# Reading a Designed Interface, One Substitution at a Time

The target is the RapZ C-terminal domain-containing protein from Oenococcus.

Target sequence: MKIKVISFGYKYENMPKASFVFDLRFLKNPYWQPGMRTLSGLDQAVFDFVMSAAGSEDFYQQLKQMVGLALKLAQAKETAGGHVADEVTIAFGCTGGQHRSVAFAQRLGQDLAAEGYDAAICHRDLAKSQKREIARLKEETKA

Starting binder sequence: MTLKQRMQMYLLPPSLSALAPYPENELTERFKELSARFDKVYNDLAATVGEDQVDLTEEQDEALDELFDIMDEMRHVIDLLAEQ

Backbone model:
């Protein structure tokens, strides 16, 4: 059983087809913090901001337990000779797919890999969103 | 998914009821201004959208982008109110 943990932006394309889709837009947005617009959820400062925001840690622990249970049940069915999907996808969305979704997807993908799952991380819109924010900031500072 | 479906499903601005816990001030007025601008841009965009349209024009894409930005600022204003 392969696991794909994907981050995406609602601004760009349709949300991914996935077993779980978590809309993170209710979480505090790093965009408004000085110096964070052009960074991503892969940068420690943004990651720490996202995870320390009110409710983030509690939300993460709850979603991890729910996903973990679903994965254990899928493994138990496969071991009993049942059919399960070849790949299980967990998706995290925010507006741009650059900060909040990247941070959560990175954390979950790493935690699942550390627990022995065959987990891969995909940041669908990160490169596009980050390039766009860098270009916007340059335009604003030249005007 | 059609553009109309995307607008209905992905554009989820905070409601004016989010202001209920807070006394009126410059931030609540800013929130109301953003809400009114959201409604105007949304309605203007919706008037140009075909029933089965999938692909956006450049002007529609710019409008959709602005709607996402307005929603983000509305949420940010609520965050600031909560920190007072």
């Amino acid at each position: 059983m392969k696991i794909k943990v994907i981050s995406f932006g609602y601004k760009y394309e349709n949300m991914p087809k996935a077993s779980f889709v978590f809309d993170l837009r209710f979480l505090k947005n790093p965009y408004w913090q000085p110096g964070m617009r052009t960074l991503s959820g892969l940068d420690q400062a943004v990651f720490d901001f996202v995870m320390s925001a009110a409710g983030s840690e509690d939300f993460y622990q709850q979603l991890k337990q729910m996903v973990g249970l679903a994965l254990k049940l899928a493994q138990a069915k496969e071991t009993a000779g049942g059919h399960v999907a070849d790949e299980v996808t967990i998706a995290f969305g925010c507006t741009g797919g650059q900060h909040r979704s990247v941070a959560f997807a990175q954390r979950l993908g790493q935690d699942l890999a550390a627990e022995g799952y065959d987990a891969a991380i995909c940041h669908r819109d990160l490169a596009k969103s980050q390039k766009r924010e860098i270009a916007r900031l340059k335009e604003e500072t030249k005007a | 998914m059609t553009l109309k479906q995307r607008m209905q499903m992905y554009l989820l601005p905070p409601s004016l009821s989010a202001l209920a816990p807070y006394p009126e001030n410059e931030l609540t007025e800013r929130f109301k201004e953003l809400s009114a601008r959201f409604d105007k841009v949304y309605n203007d965009l919706a008037a140009t959208v075909g029933e089965d349209q999938v692909d956006l024009t450049e002007e529609q894409d710019e409008a959709l982008d602005e709607l996402f930005d307005i929603m983000d600022e509305m949420r940010h204003v609520i965050d600031l109110l909560a920190e007072q």

Every structure here, and every gain, loss or neutral result, is a computational estimate and not a laboratory measurement.

## F68S

Problem: For the F68S variant of the starting design, in the binder's helix 4, indicate the direction of any change in binding to the target.

Solution: Downward: binding is predicted to deteriorate sharply, and the starting design remains the current lead. The binder's F68 packs against Y10, K11 and T95 of the target. With S68 the model settles on no trustworthy placement, so no new contacts can be read. A likely reason is that serine is too small and too polar to replace a large apolar ring.

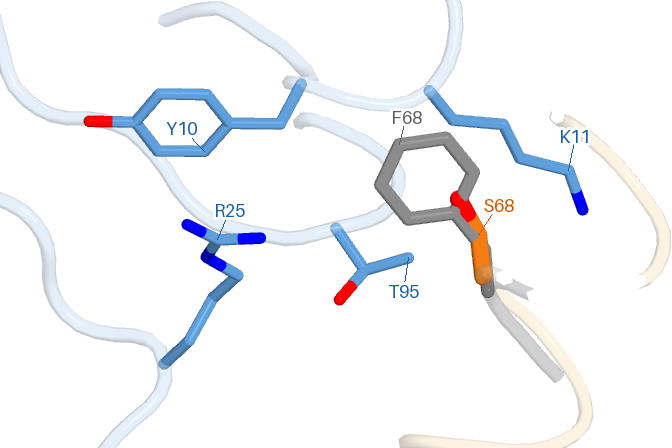
Close-up of F68S, with the old side chain in gray, the new one in orange and the target's Y10, K11, R25 and T95 in blue. Throughout, dashed lines are the polar contacts of just the one model drawn; the description keeps to bonds found in a majority of the models.

## D69Y

Problem: Does D69Y, one position further along helix 4, reduce binding to the target?

Solution: Yes, it is predicted to reduce it, and the current lead stays as it is. The binder's D69 forms salt bridges with the target's K11 and R136. Y69 lies against the target's Y31 and W32 instead. Elsewhere, the binder's D61 gains a salt bridge with R132, while its R75 loses its packing on R25. The probable cost is the negative charge, which tyrosine cannot supply to two basic partners.

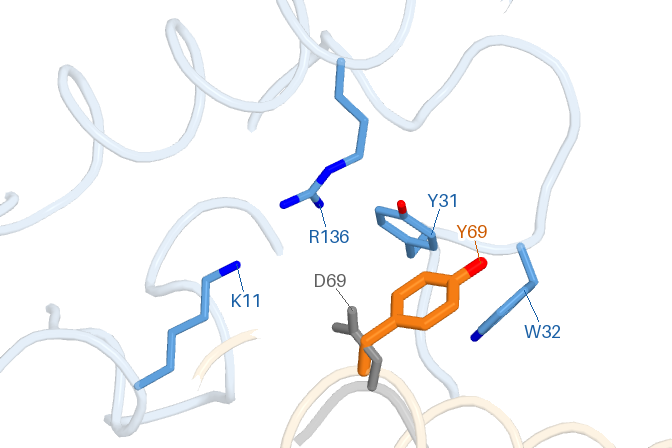
Close-up of D69Y, with the target's K11, Y31, W32 and R136.

## E29A

Problem: Determine whether binding rises after E29A, a substitution in the binder's helix 3.

Solution: Yes, it is predicted to rise, and E29A is carried forward in the new current lead. Neither E29 nor A29 keeps a steady contact with the target. The contacts therefore don't explain the gain, and it shouldn't be read as a lesson about the target's surface.

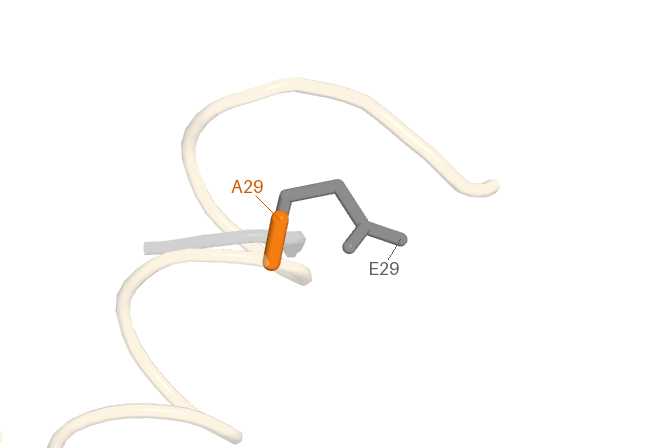
Close-up of E29A, where no target residue is close enough to be drawn.

## D72R

Problem: I would like to ask, if you don't mind, whether D72R in helix 4 is bad news for the binding of the binder.

Solution: Yes, it's bad news: predicted binding falls by a large margin, and the current lead is kept. The binder's D72 hydrogen-bonds to the target's T95 and packs against it. R72 yields no pose firm enough to interpret. The swap turns a negative charge into a positive one, which probably suits this surface poorly, since it already presents several lysines and arginines.

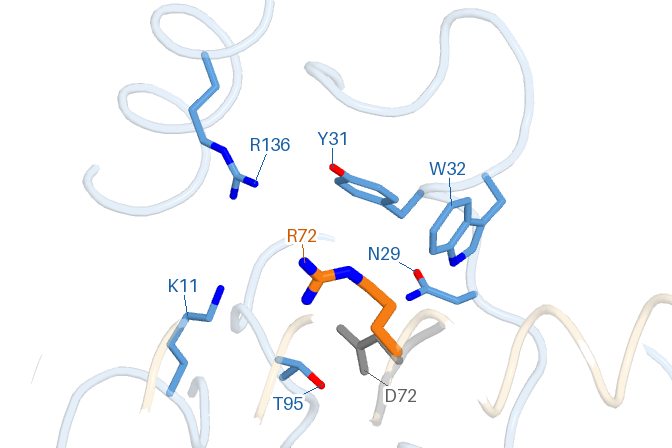
Close-up of D72R, the variant laid onto the earlier design's pose, with the target's K11, N29, Y31, W32, T95 and R136.

## M71E

Problem: State how the M71E substitution, in helix 4, alters the interaction between the binder and the target.

Solution: The interaction is predicted to be enhanced, and M71E joins E29A in the new current lead. The binder's M71 makes only fleeting contact with the target's R25, whereas E71 forms a salt bridge with it. The binder's D65 gives up its packing on K11 in the same model. The new pairing of opposite charges is the likeliest source of the gain.

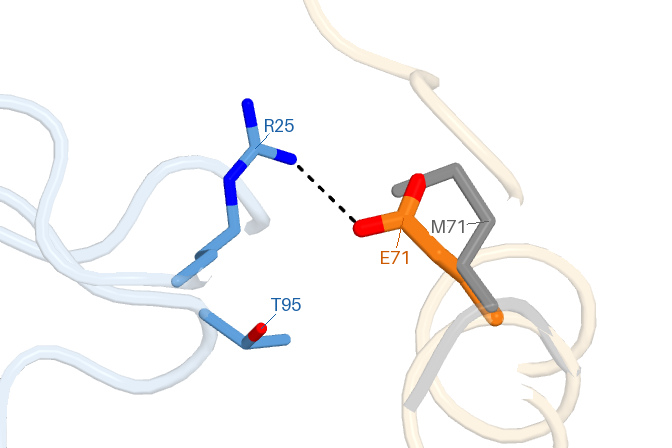
Close-up of M71E, with the target's R25 and T95.

## P21Q

Problem: For the P21Q variant, altered in a binder loop, indicate the direction of any change in binding to the target.

Solution: No directional change is predicted, so the current lead stands. P21 has no lasting contact with the target, and neither does Q21. A residue this remote from the interface has little direct chance to help or harm, which fits the flat result.

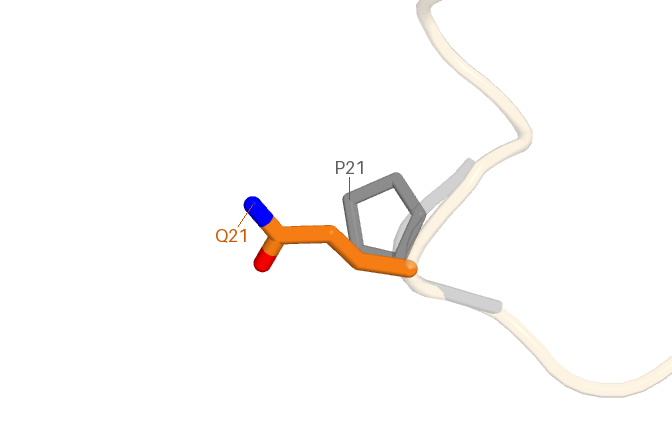
Close-up of P21Q, where no target residue is close enough to be drawn.

## L12W

Problem: Does L12W, in a loop of the binder, reduce binding to the target?

Solution: Yes, a reduction is predicted, and the current lead is unchanged. The binder's L12 lightly grazes D23 and R25 of the target, and W12 grazes only R25. Tryptophan is much larger than leucine, yet the extra bulk brings no firm new contact. Contacts this slight account for little of the loss, so its cause stays open.

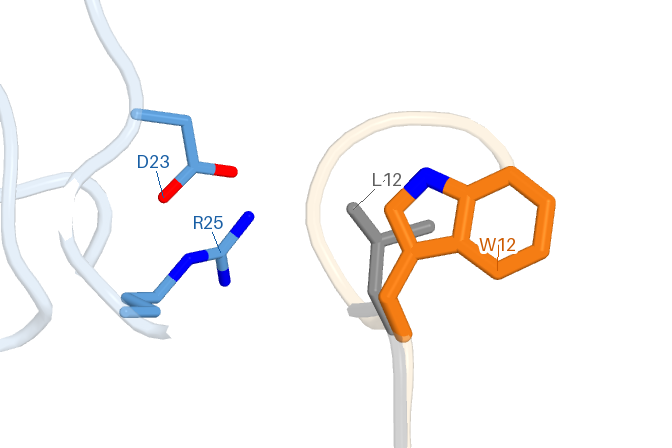
Close-up of L12W, with the target's D23 and R25.

## V49A

Problem: Determine whether binding rises after V49A, in another loop of the binder.

Solution: No, it is predicted to stay flat, and the current lead is retained. Neither V49 nor A49 holds a steady target contact. Elsewhere in the model, the binder's M1 comes to pack on the target's N14, and D72 loses its hydrogen bond to T95. Since the prediction doesn't move, that hydrogen bond alone may matter less than it first appears.

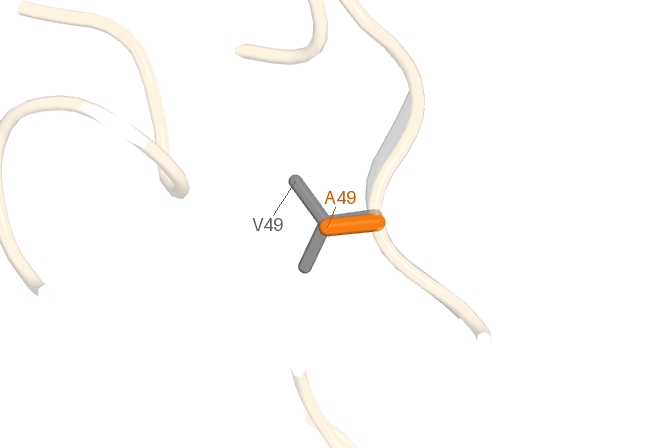
Close-up of V49A, where no target residue is close enough to be drawn.

## R6E

Problem: I would like to ask, if you don't mind, whether R6E in helix 1 is bad news for the binding of the binder.

Solution: Yes, it's bad news: binding is predicted to weaken, and the current lead holds its place. The side chain of the binder's R6 hydrogen-bonds to the backbone of the target's Y12. E6 has only glancing contact with the target's Y10, Y12 and N14. Losing that hydrogen bond is a plausible reason for the drop.

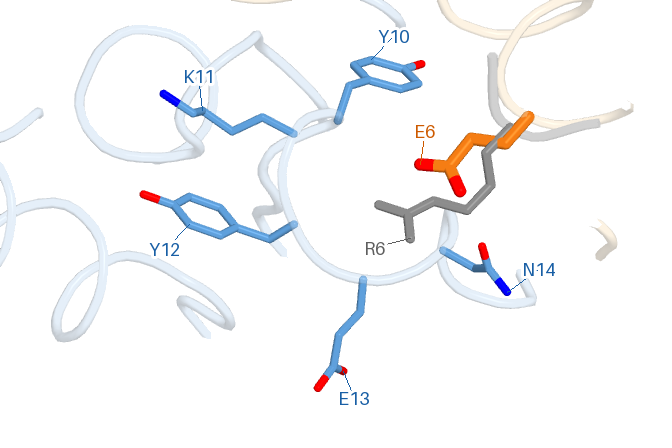
Close-up of R6E, with the target's Y10, K11, Y12, E13 and N14.

## Y10F

Problem: State how the Y10F substitution, in the binder's helix 1, alters the interaction between the binder and the target.

Solution: The interaction is predicted to be greatly diminished, and the current lead stays. The binder's Y10 packs on Y10, N14 and M15 of the target. Its side chain hydrogen-bonds to the backbone of M15, and its own backbone hydrogen-bonds to R25. F10 only skims R25. The binder's M1 now packs on N14, and M9 packs on the target's Y10 and makes a backbone hydrogen bond to R25, but R75 loses its packing on R25. The two side chains differ by a single hydroxyl, so its loss probably starts the damage.

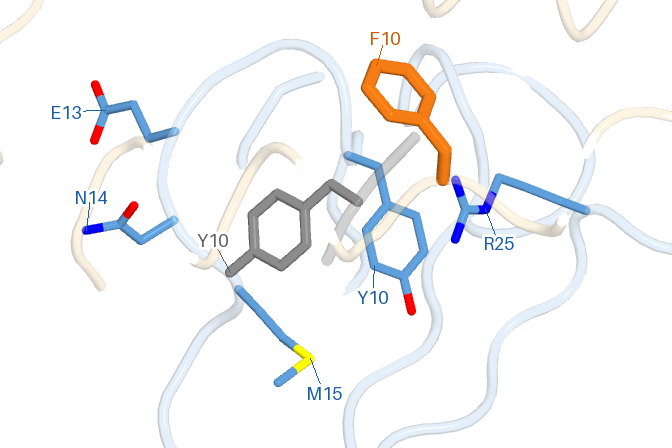
Close-up of Y10F, with the target's Y10, E13, N14, M15 and R25.

## H76F

Problem: For the H76F variant, altered in helix 4, indicate the direction of any change in binding to the target.

Solution: Downward: binding is predicted to deteriorate, and the current lead remains. The binder's H76 packs on the target's W32, and so does F76. The listed contact survives, so it can't explain the loss. Phenylalanine lacks histidine's polar nitrogens, which may matter here, though the model shows no lost partner to confirm it.

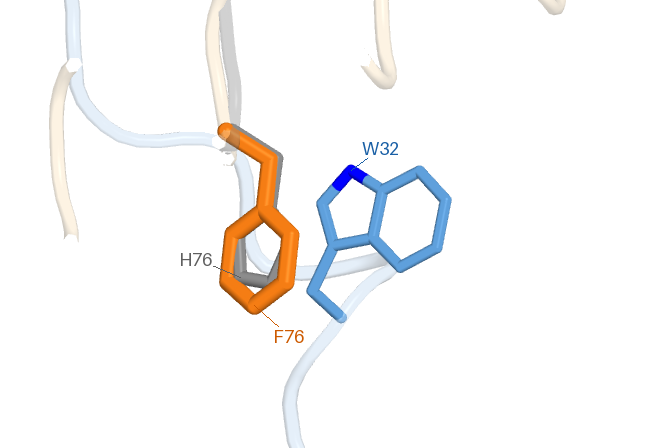
Close-up of H76F, with the target's W32.

## F68H

Problem: Does F68H, back at a helix 4 position already seen, reduce binding to the target?

Solution: Yes, it is predicted to reduce it, and the current lead is kept. H68 packs on the same target residues as F68, namely Y10, K11 and T95, and the binder's D65 regains packing on K11. Contact is preserved but binding is not. Histidine is aromatic but more polar, so this site probably favors an apolar ring, which also fits the heavier loss with serine.

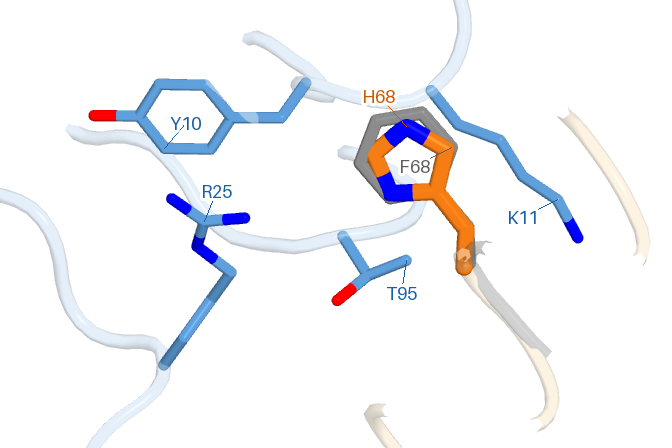
Close-up of F68H, with the target's Y10, K11, R25 and T95.

## E83D

Problem: Determine whether binding rises after E83D, near the end of helix 4.

Solution: No, it is predicted to stay flat, and the current lead doesn't change. The binder's E83 forms a salt bridge with the target's K28, and D83 keeps it. The binder's D72 loses its hydrogen bond to T95, again without a predicted penalty. Both side chains carry a negative charge, which is probably why the shorter one serves equally well.

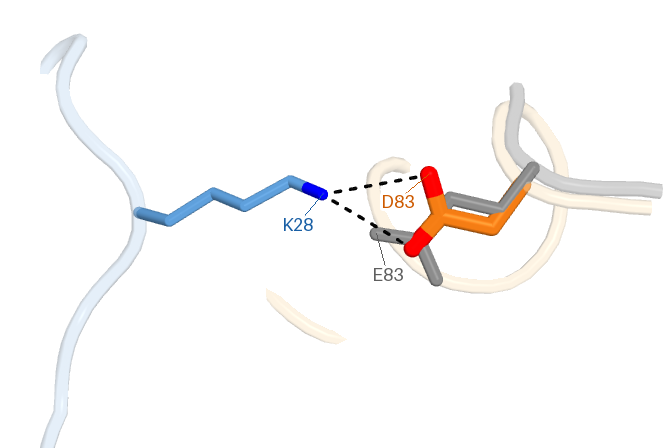
Close-up of E83D, with the target's K28.

## D79R

Problem: I would like to ask, if you don't mind, whether D79R in helix 4 is bad news for the binding of the binder.

Solution: Yes, it's bad news: weaker binding is predicted, and the current lead survives. The binder's D79 has only a faint contact with the target's K28. R79 reaches more, packing on K28 and hydrogen-bonding to the backbone of F26. More contact doesn't mean better binding here, perhaps because the substitution sets a positive charge beside a lysine.

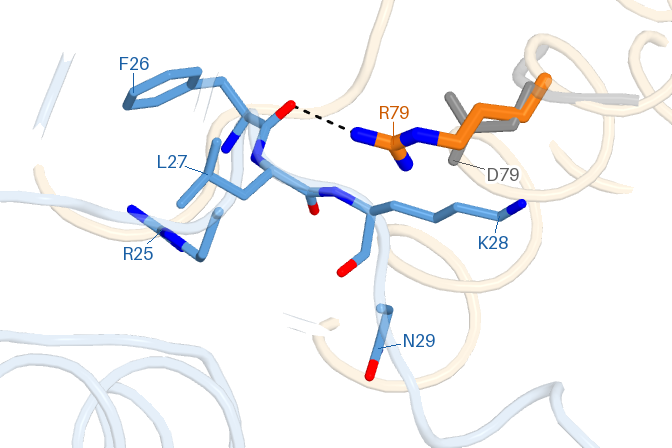
Close-up of D79R, with the target's R25, F26, L27, K28 and N29.

## R6L

Problem: State how the R6L substitution, in helix 1, alters the interaction between the binder and the target.

Solution: The interaction is predicted to be diminished, and the current lead stays put. The hydrogen bond from the binder's R6 to the backbone of the target's Y12 disappears, and L6 merely brushes N14. Leucine's side chain cannot hydrogen-bond. Glutamate at this position lost the same bond and also fared worse, so that bond is the likely common factor.

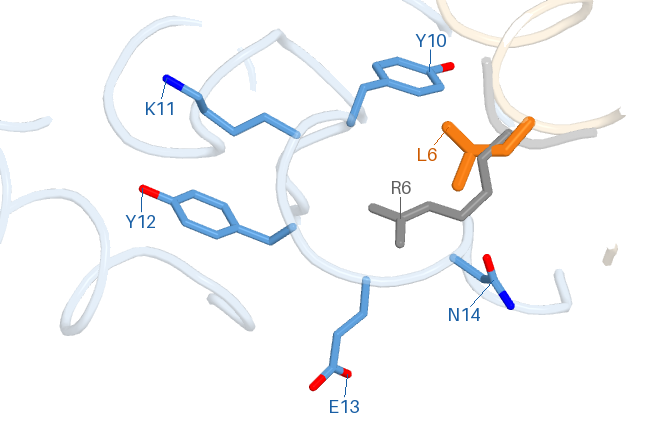
Close-up of R6L, with the target's Y10, K11, Y12, E13 and N14.

## D72Y

Problem: For the D72Y variant, altered in helix 4, indicate the direction of any change in binding to the target.

Solution: Downward: binding is predicted to deteriorate severely, and the current lead is untouched. Y72 packs on the target's Y31 and T95, but the hydrogen bond between D72 and T95 is gone, and the binder's R75 no longer packs on R25. Two neutral mutants lost that same hydrogen bond while keeping D72, so the missing negative charge is the better suspect.

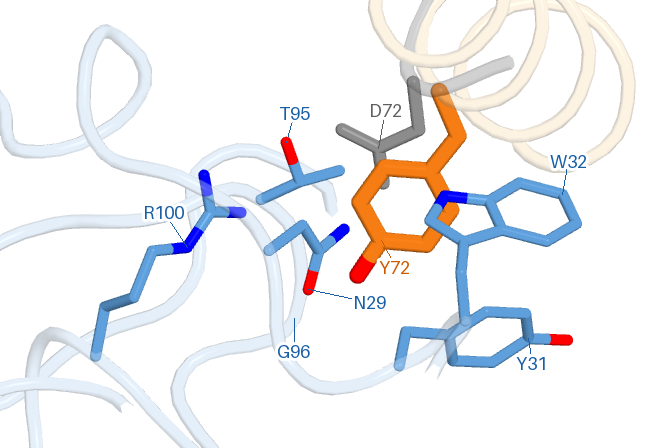
Close-up of D72Y, with the target's N29, Y31, W32, T95, G96 and R100.

## D72L

Problem: Does D72L, at the same helix 4 position, reduce binding to the target?

Solution: Yes, a reduction is predicted, and the current lead is kept. L72 packs on W32 and T95 of the target, and the binder's R75 gains a hydrogen bond to the backbone of R25. Even so, the aspartate's hydrogen bond to T95 is lost along with its charge. Arginine, tyrosine and leucine all lack that negative charge, and all three fare worse.

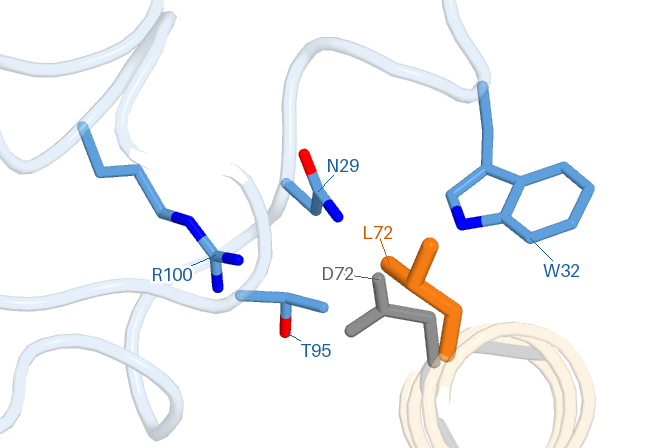
Close-up of D72L, with the target's N29, W32, T95 and R100.

## The Final Design

The overall best is the current lead, which carries E29A and M71E and is predicted to bind far better than the starting design.

Final binder sequence: MTLKQRMQMYLLPPSLSALAPYPENELTARFKELSARFDKVYNDLAATVGEDQVDLTEEQDEALDELFDIEDEMRHVIDLLAEQ

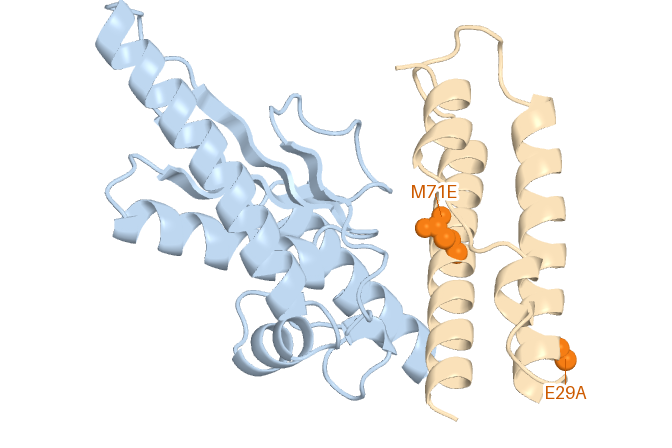
The whole final complex, with the target in pale blue, the binder in pale orange and the side chains changed from the start, at positions 29 and 71, as orange spheres.

## What This Target Wants from a Binder

The modelled interface rests mainly on the binder's helix 4, with support from helix 1. The predictions favor acidic side chains on helix 4 facing the target's basic residues: D69 toward K11 and R136, E71 toward R25, and either glutamate or aspartate at 83 toward K28. D65 also pairs with K11 and R132, though no mutant tests it. Aspartate is favored at 72 over the three replacements tried, probably more for its charge than for its hydrogen bond to T95.

Position 68 favors phenylalanine, an apolar ring against Y10, K11 and T95. Position 76 favors histidine over phenylalanine beside W32, for reasons the contacts leave unclear. On helix 1, the predictions favor tyrosine at 10, hydroxyl included, and arginine at 6, whose side chain reaches the backbone of Y12.

What they advise against is adding positive charge at 72 or 79, trading acids for bulky neutral groups at 69 or 72, and counting contacts as if each were a gain. Away from the interface, P21Q and V49A change little, while E29A helps without touching the target, so its benefit is best treated as real in the prediction but unexplained.